Side-chain edits to a minibinder against a Clostridiaceae ferritin family protein

The chemical problem at this site is a mixed surface. On this ferritin family protein from Clostridiaceae, helices rich in arginine, lysine and aspartate lie beside strands and loops with nonpolar side chains and accessible backbone. A binder has to accommodate both, and any polar group it buries needs a partner to replace the water it loses. All structures and binding outcomes here are model predictions, so experiments could disagree.

Target sequence: MRKLICRICGAIIDDKNYFYNAEAFEGKNTLDNISFCPFCGAPRKYMISKNENAEEQKYNFDAGSLKIIDHAYKLEIFNGDFYDKVSKLAANIQIKNMFRSLSRVEYVHANIHRKIGGFTVEPKLKSLDYSKYKSDGELLNMACKREKHAVEYYERYADKMNDYQVKKIFDVLAKVEKMHIDLTKKAN

Starting binder, 92 residues: SRFVRELKELAREAQEEIAETLRQGGKGLGDVLDQIVFRVQAHVSQSGSEELQDLVDAAARRVYRAPLYEAAKIMQKFLVELVGRAEDLDAD

The binder meets the target mainly through its second and third helices. Each step edits the best design so far and is compared with it. Edited residues always belong to the binder, and the partners they touch belong to the target.

Step 1 is D34->Y + Q41->Y. D34 forms a salt bridge with target K115 and a hydrogen bond to N111, while Q41 rests against Y20. Predicted affinity sinks far below that of the starting design, which is kept. Y34 merely touches N111, and Y41 contacts Y20 and R104. Binder D57 gains a salt bridge to R100 but loses its close fit against R104. Tyrosine at 34 may give up polar bonds for too little in return, or the ring at 41 may crowd the area around R104.

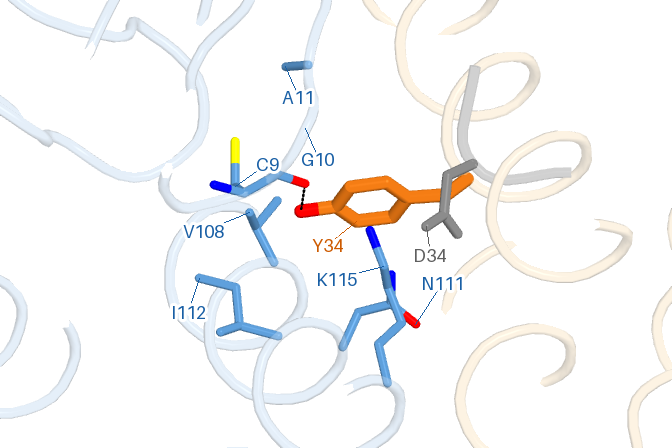
D34->Y near target A11, V108, N111 and K115, with the old side chain gray, the new one orange and target residues blue. In every panel, a dashed line is a polar contact in that particular model; the text follows the consensus of the predictions, so the two can differ.

Step 2 is A66->V, in the loop after the third helix, where the alanine's backbone hydrogen bonds to target R114. The edit boosts predicted affinity and is carried forward. Valine makes the same backbone bond, so the contacts do not explain the gain.

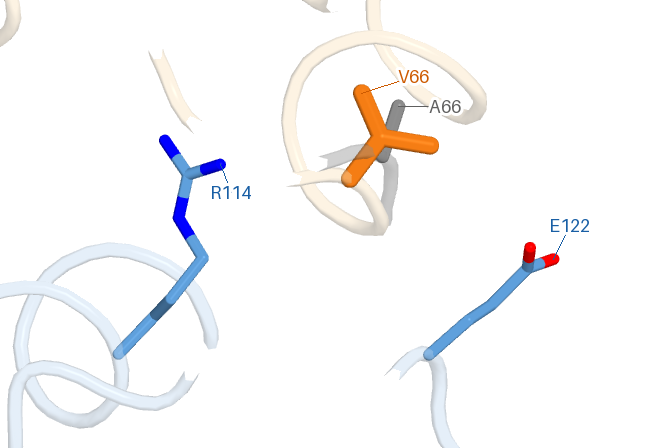
A66->V with target R114 and E122.

Step 3 is E50->S, at a third-helix glutamate that forms a salt bridge with target R100. The modelled binder is likely on par with the best design so far, and E50 stays. Serine hardly reaches the arginine. The bridge seems dispensable, perhaps because water competes well for these charges.

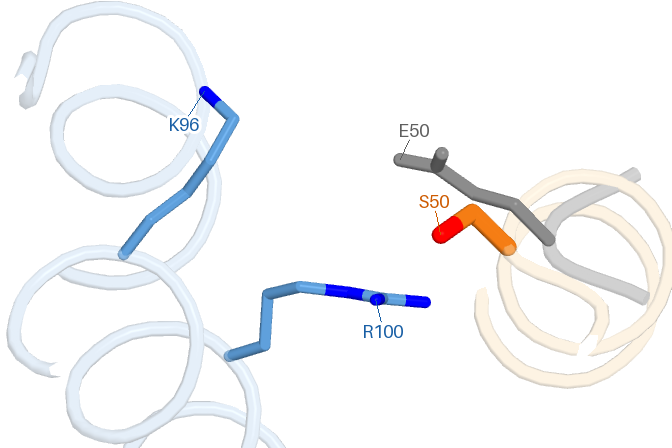
E50->S with target K96 and R100.

Step 4 is Y64->F + V66->S. Y64 lies against target Y107 and N111 and has a backbone hydrogen bond with Y73, while V66 bonds to R114 through its backbone. In this model, the pair leaves the binder no better or worse, and is not kept. F64 touches Y107, V108 and N111, and both new residues make backbone bonds with R114. Neither the tyrosine hydroxyl nor the valine looks essential, although opposing effects could cancel.

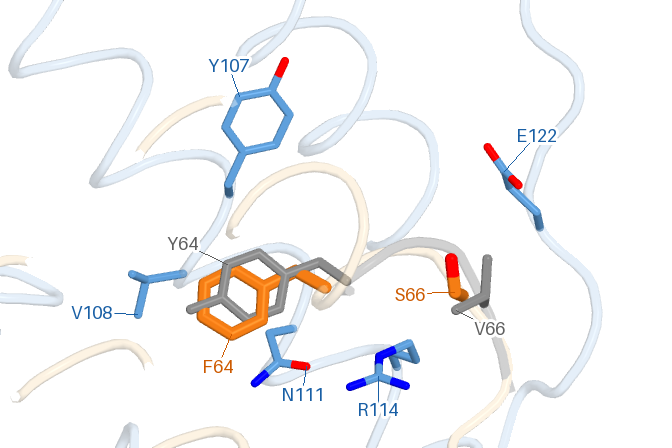
Y64->F + V66->S with target Y107, V108, N111 and R114.

Step 5 is K27->Q + F38->V. K27 is in a loop with no lasting target contact, whereas F38, on the second helix, sits against target A11, F39 and V108. The pair greatly weakens the predicted association and is dropped. Q27 also stays clear of the target, and V38 reaches only F39. The likelier cause is valine, which is too short to cover this nonpolar patch and is also a poor helix former.

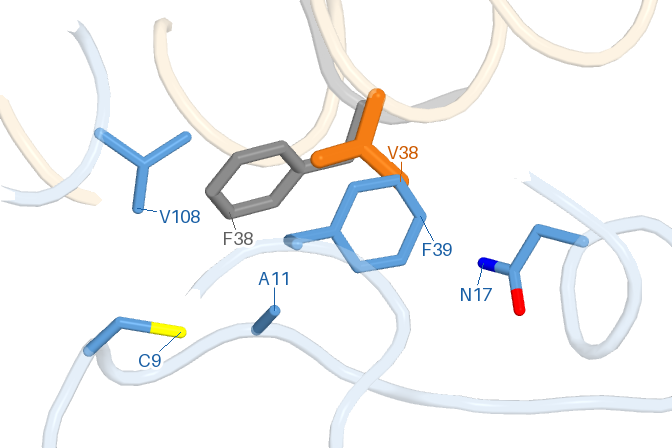
F38->V with target A11, F39 and V108.

Step 6 is Y64->V + P67->I. Y64 leans on target Y107 and N111, and the loop residue P67 touches T120. Computed affinity probably stays level, so the design is unchanged. V64 makes backbone bonds with Y73 and R114 and now touches I77, A110 and N111, while I67 still meets T120. Binder Q46 also picks up a hydrogen bond to the K16 backbone. Position 64 apparently can do without a ring, perhaps because valine finds other neighbours.

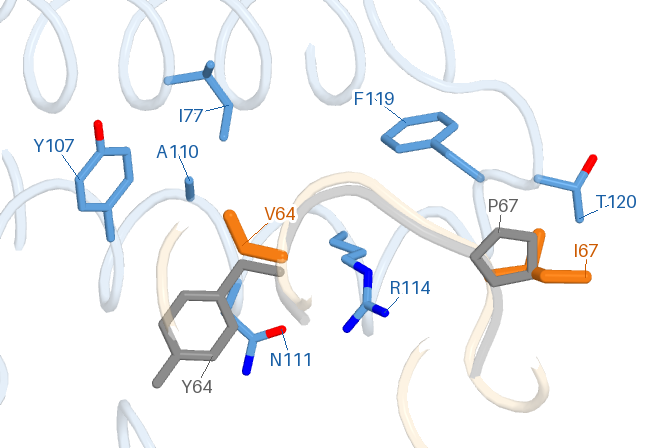
Y64->V + P67->I with target I77, Y107, A110, N111 and T120.

Step 7 is Q46->F + D57->W. Q46 touches target F19, and D57, on the third helix, lies against R104 and forms a salt bridge with it. The edits severely compromise predicted affinity and are discarded. F46 still meets F19 and W57 still meets R104, but the bridge is gone. Binder Q41 and S45 also lose Y20, and A42 loses N17. Beyond the lost charge pair, the added bulk from either edit may push the second helix away from the target's loop.

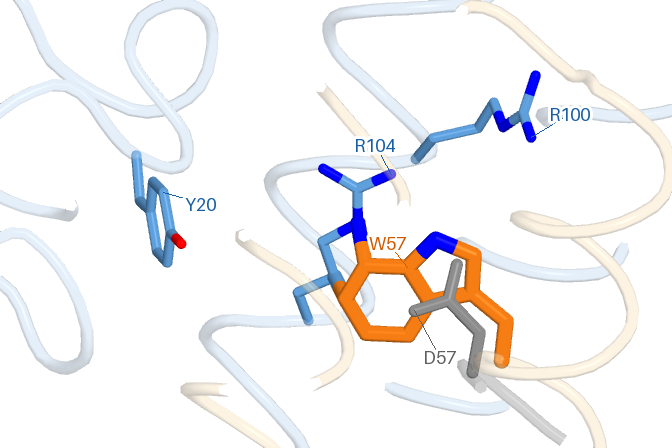
D57->W with target Y20, R100 and R104.

Step 8 is Q41->E + D57->E. The starting contacts are Q41 against target Y20 and D57 paired with R104. The modelled binder is likely looser than the best design so far, so both edits go. E41 keeps Y20, and the longer E57 bridges to both R100 and R104, but binder Q53 loses its hydrogen bond to R104. Glutamate at 57 may disturb that arrangement, or a charge at 41 may be costly to shield from water. An extra salt bridge does not guarantee a gain.

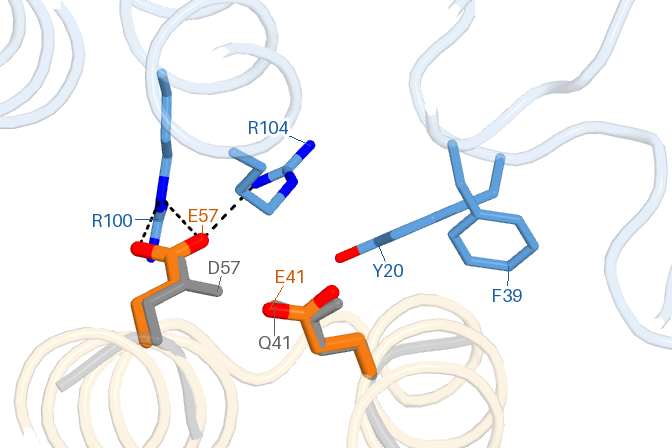
Q41->E + D57->E with target Y20, F39, R100 and R104.

Step 9 is H43->F, at a second-helix position with no consistent target partner. In this model, binding appears neither better nor worse, and histidine stays. Phenylalanine finds no partner either, which probably explains the indifference.

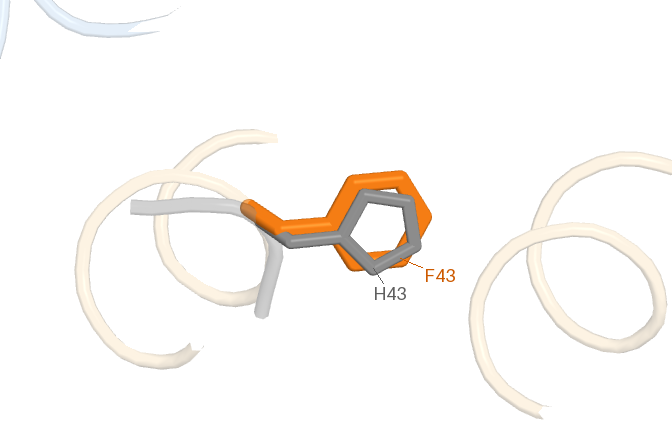
H43->F, with no target residue close enough to be drawn.

Step 10 is D31->E + F38->Y. D31 forms a salt bridge with target K115, and F38 covers A11, F39 and V108. The pair does not appreciably alter the predicted association and is not adopted. E31 preserves the bridge. Y38 keeps A11 and F39, loses V108, and hydrogen bonds to the C9 backbone. That bond may just repay the cost of bringing a hydroxyl into the patch.

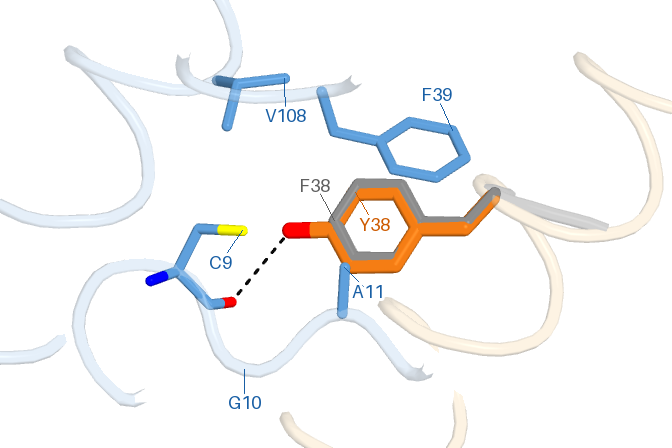
F38->Y with target C9, A11, F39 and V108.

Step 11 is R61->K + V66->P. R61, on the third helix, bridges to target D84 and rests on Y107, close to the like charge of K88. V66 has its backbone bond with R114. Predicted affinity probably falls below the best design so far, which stands. K61 keeps D84 and Y107, P66 keeps the backbone bond, and binder D34 gains contact with K115, so the contacts offer little explanation. Proline could strain the loop, or lysine could fit against Y107 less well than arginine's flat guanidinium.

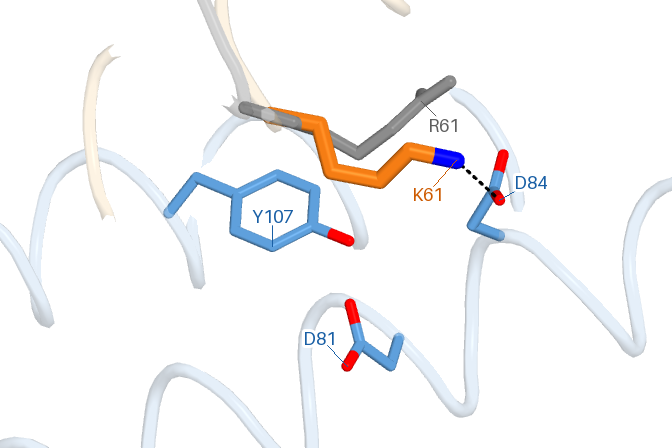
R61->K with target D81, D84 and Y107.

Step 12 is D34->F + F38->L, one turn apart on the second helix. D34 bonds to target N111 and K115, and F38 contacts A11, F39 and V108. The pair boosts predicted affinity, and both edits are carried forward along with V66. F34 gives up the polar bonds and settles against C9, G10, A11 and V108, while L38 retains A11 and F39. Elsewhere, binder R61 moves against D84, Q46 loses F19, and R65 loses I77.

The two new side chains plausibly cover the nonpolar patch better together. Tyrosine at 34 did not settle there in step 1, possibly because of its hydroxyl or because F38 was in the way. Neither edit is tested alone, so the credit belongs to the pair.

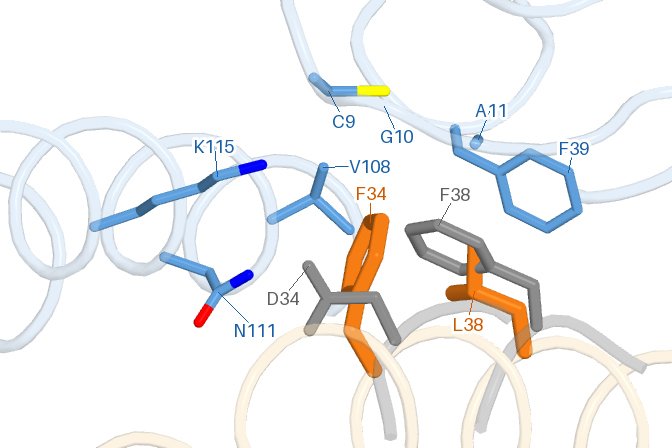
D34->F + F38->L with target C9, G10, A11, F39 and V108.

Step 13 is R65->K, at the end of the third helix. R65 bridges to target D81 and touches E122 and P123. The modelled binder is likely on par with the best design so far, and arginine stays. Lysine keeps D81 and E122 and exchanges P123 for I77, suggesting that either long, positive side chain can serve.

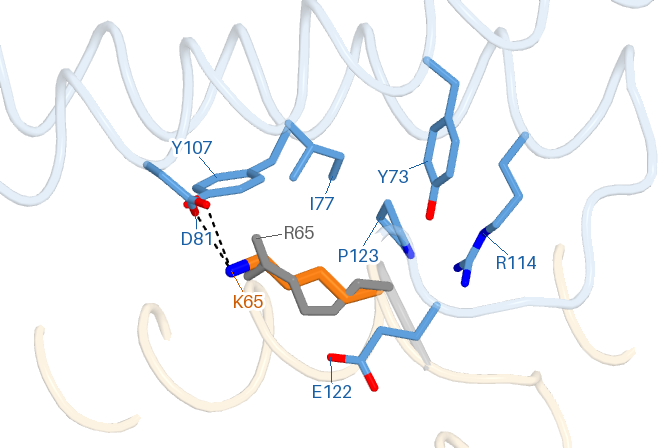
R65->K with target I77, D81, E122 and P123.

Step 14 is A42->N, where the second helix touches target N17. In this model, the edit makes no clear difference to binding and is not kept. N42 retains N17, reaches Y20 and hydrogen bonds to the K16 backbone, as binder Q46 now does too. However, binder Q35 loses its bond to the I12 backbone, so gains and losses may offset each other.

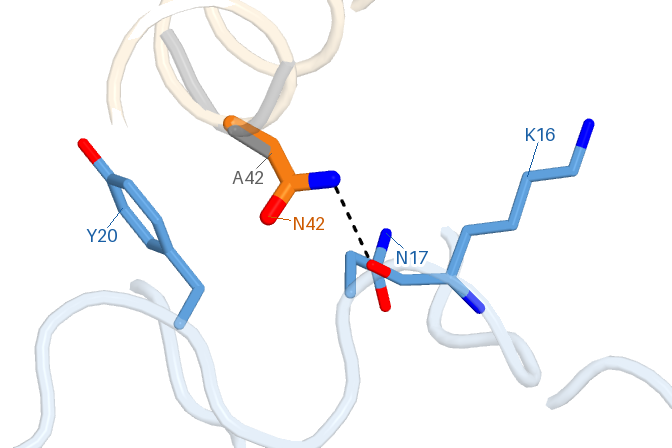
A42->N with target K16, N17 and Y20.

Step 15 is D54->V + R65->Y. Both are third-helix residues in salt bridges, D54 with target R100 and R65 with D81. The pair weakens the predicted association and is dropped. V54 has no regular partner, while Y65 touches I77 and E122 and offers D81 only a neutral hydrogen bond. Losing the charge pairs is a reasonable explanation, though their shares cannot be separated.

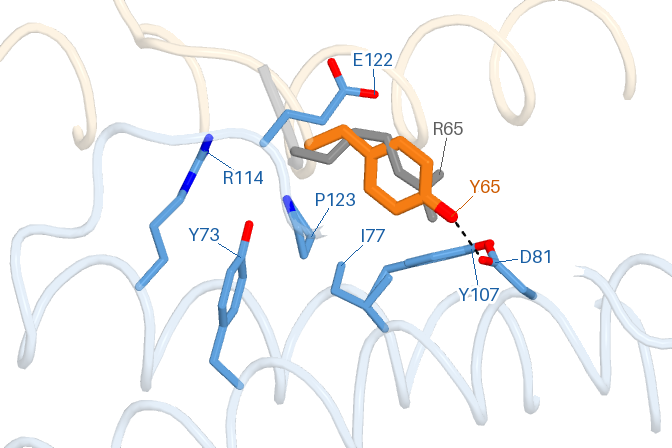
R65->Y with target I77, D81 and E122.

Step 16 is E51->K + Y64->F. E51 sits on the third helix without a stable target contact. Y64 lies against target Y107 and N111, with backbone bonds to Y73 and R114. Computed affinity probably stays level, and neither edit is kept. K51 remains unengaged, and F64 keeps these contacts apart from the R114 bond. As in step 4, the hydroxyl seems to add little.

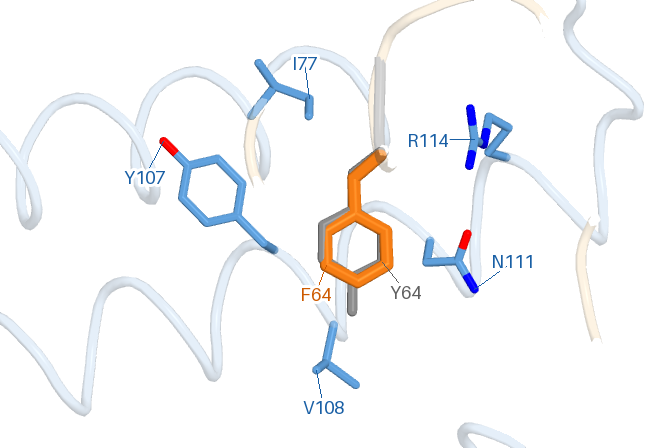
Y64->F with target Y107, N111 and R114.

Step 17 is Q35->N + L68->H. Q35 lies against target I12 and hydrogen bonds to the backbone of G10 and I12, while L68, on the fourth helix, only grazes R114. The pair leaves predicted affinity about the same and is not adopted. N35 makes the same contacts, H68 remains peripheral, and binder A42 and Q46 pick up Y20 and F19, respectively. The shorter amide apparently satisfies the target backbone well enough.

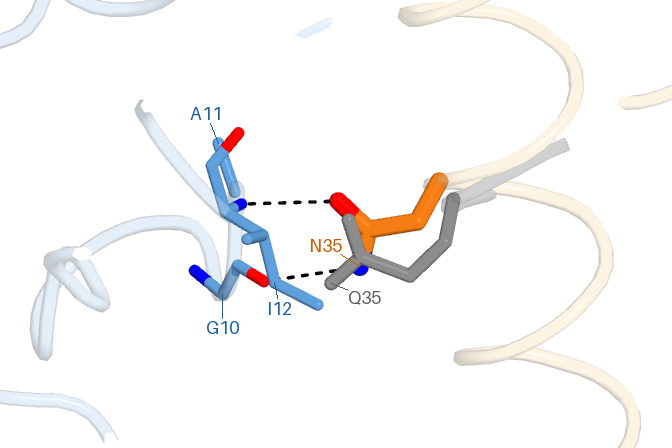
Q35->N with target G10, A11 and I12.

The best design overall is the one from step 12, carrying D34->F + F38->L + A66->V. It is predicted to bind far better than the starting design, and its interface is modelled with confidence.

Final sequence: SRFVRELKELAREAQEEIAETLRQGGKGLGDVLFQIVLRVQAHVSQSGSEELQDLVDAAARRVYRVPLYEAAKIMQKFLVELVGRAEDLDAD

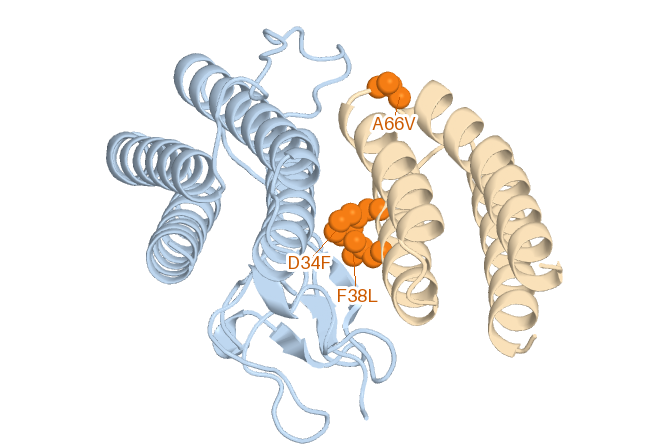
The final complex, with the target pale blue, the binder pale orange and side chains that differ from the start as orange spheres.

For this target, the predictions favor nonpolar cover over the patch around C9, G10, A11, F39 and V108, best supplied here by binder F34 and L38 together. Position 38 seems to need enough reach to meet A11, which leucine, phenylalanine and tyrosine have and valine lacks. Beside them, an amide at 35 can bond to the target backbone.

Around that patch, the predictions favor keeping matched charges: an acid at binder 31 for target K115, aspartates at 54 and 57 for R100 and R104, arginine at 61 for D84, and arginine or lysine at 65 for D81. Binder positions 63, 64 and 66 contribute backbone bonds with target R114. Valine beats alanine at 66 for unclear reasons, and 64 accepts tyrosine, phenylalanine or valine. Positions 43, 50 and 51 look forgiving.

The predictions argue against shrinking 38 to valine, placing tyrosines at 34 and 41, putting large aromatics at 46 and 57, or removing the charges at 54 and 65. They also disfavor glutamates at 41 and 57, and lysine at 61 with proline at 66. Each warning comes from paired edits, so it applies more firmly to the combination tried than to any one residue.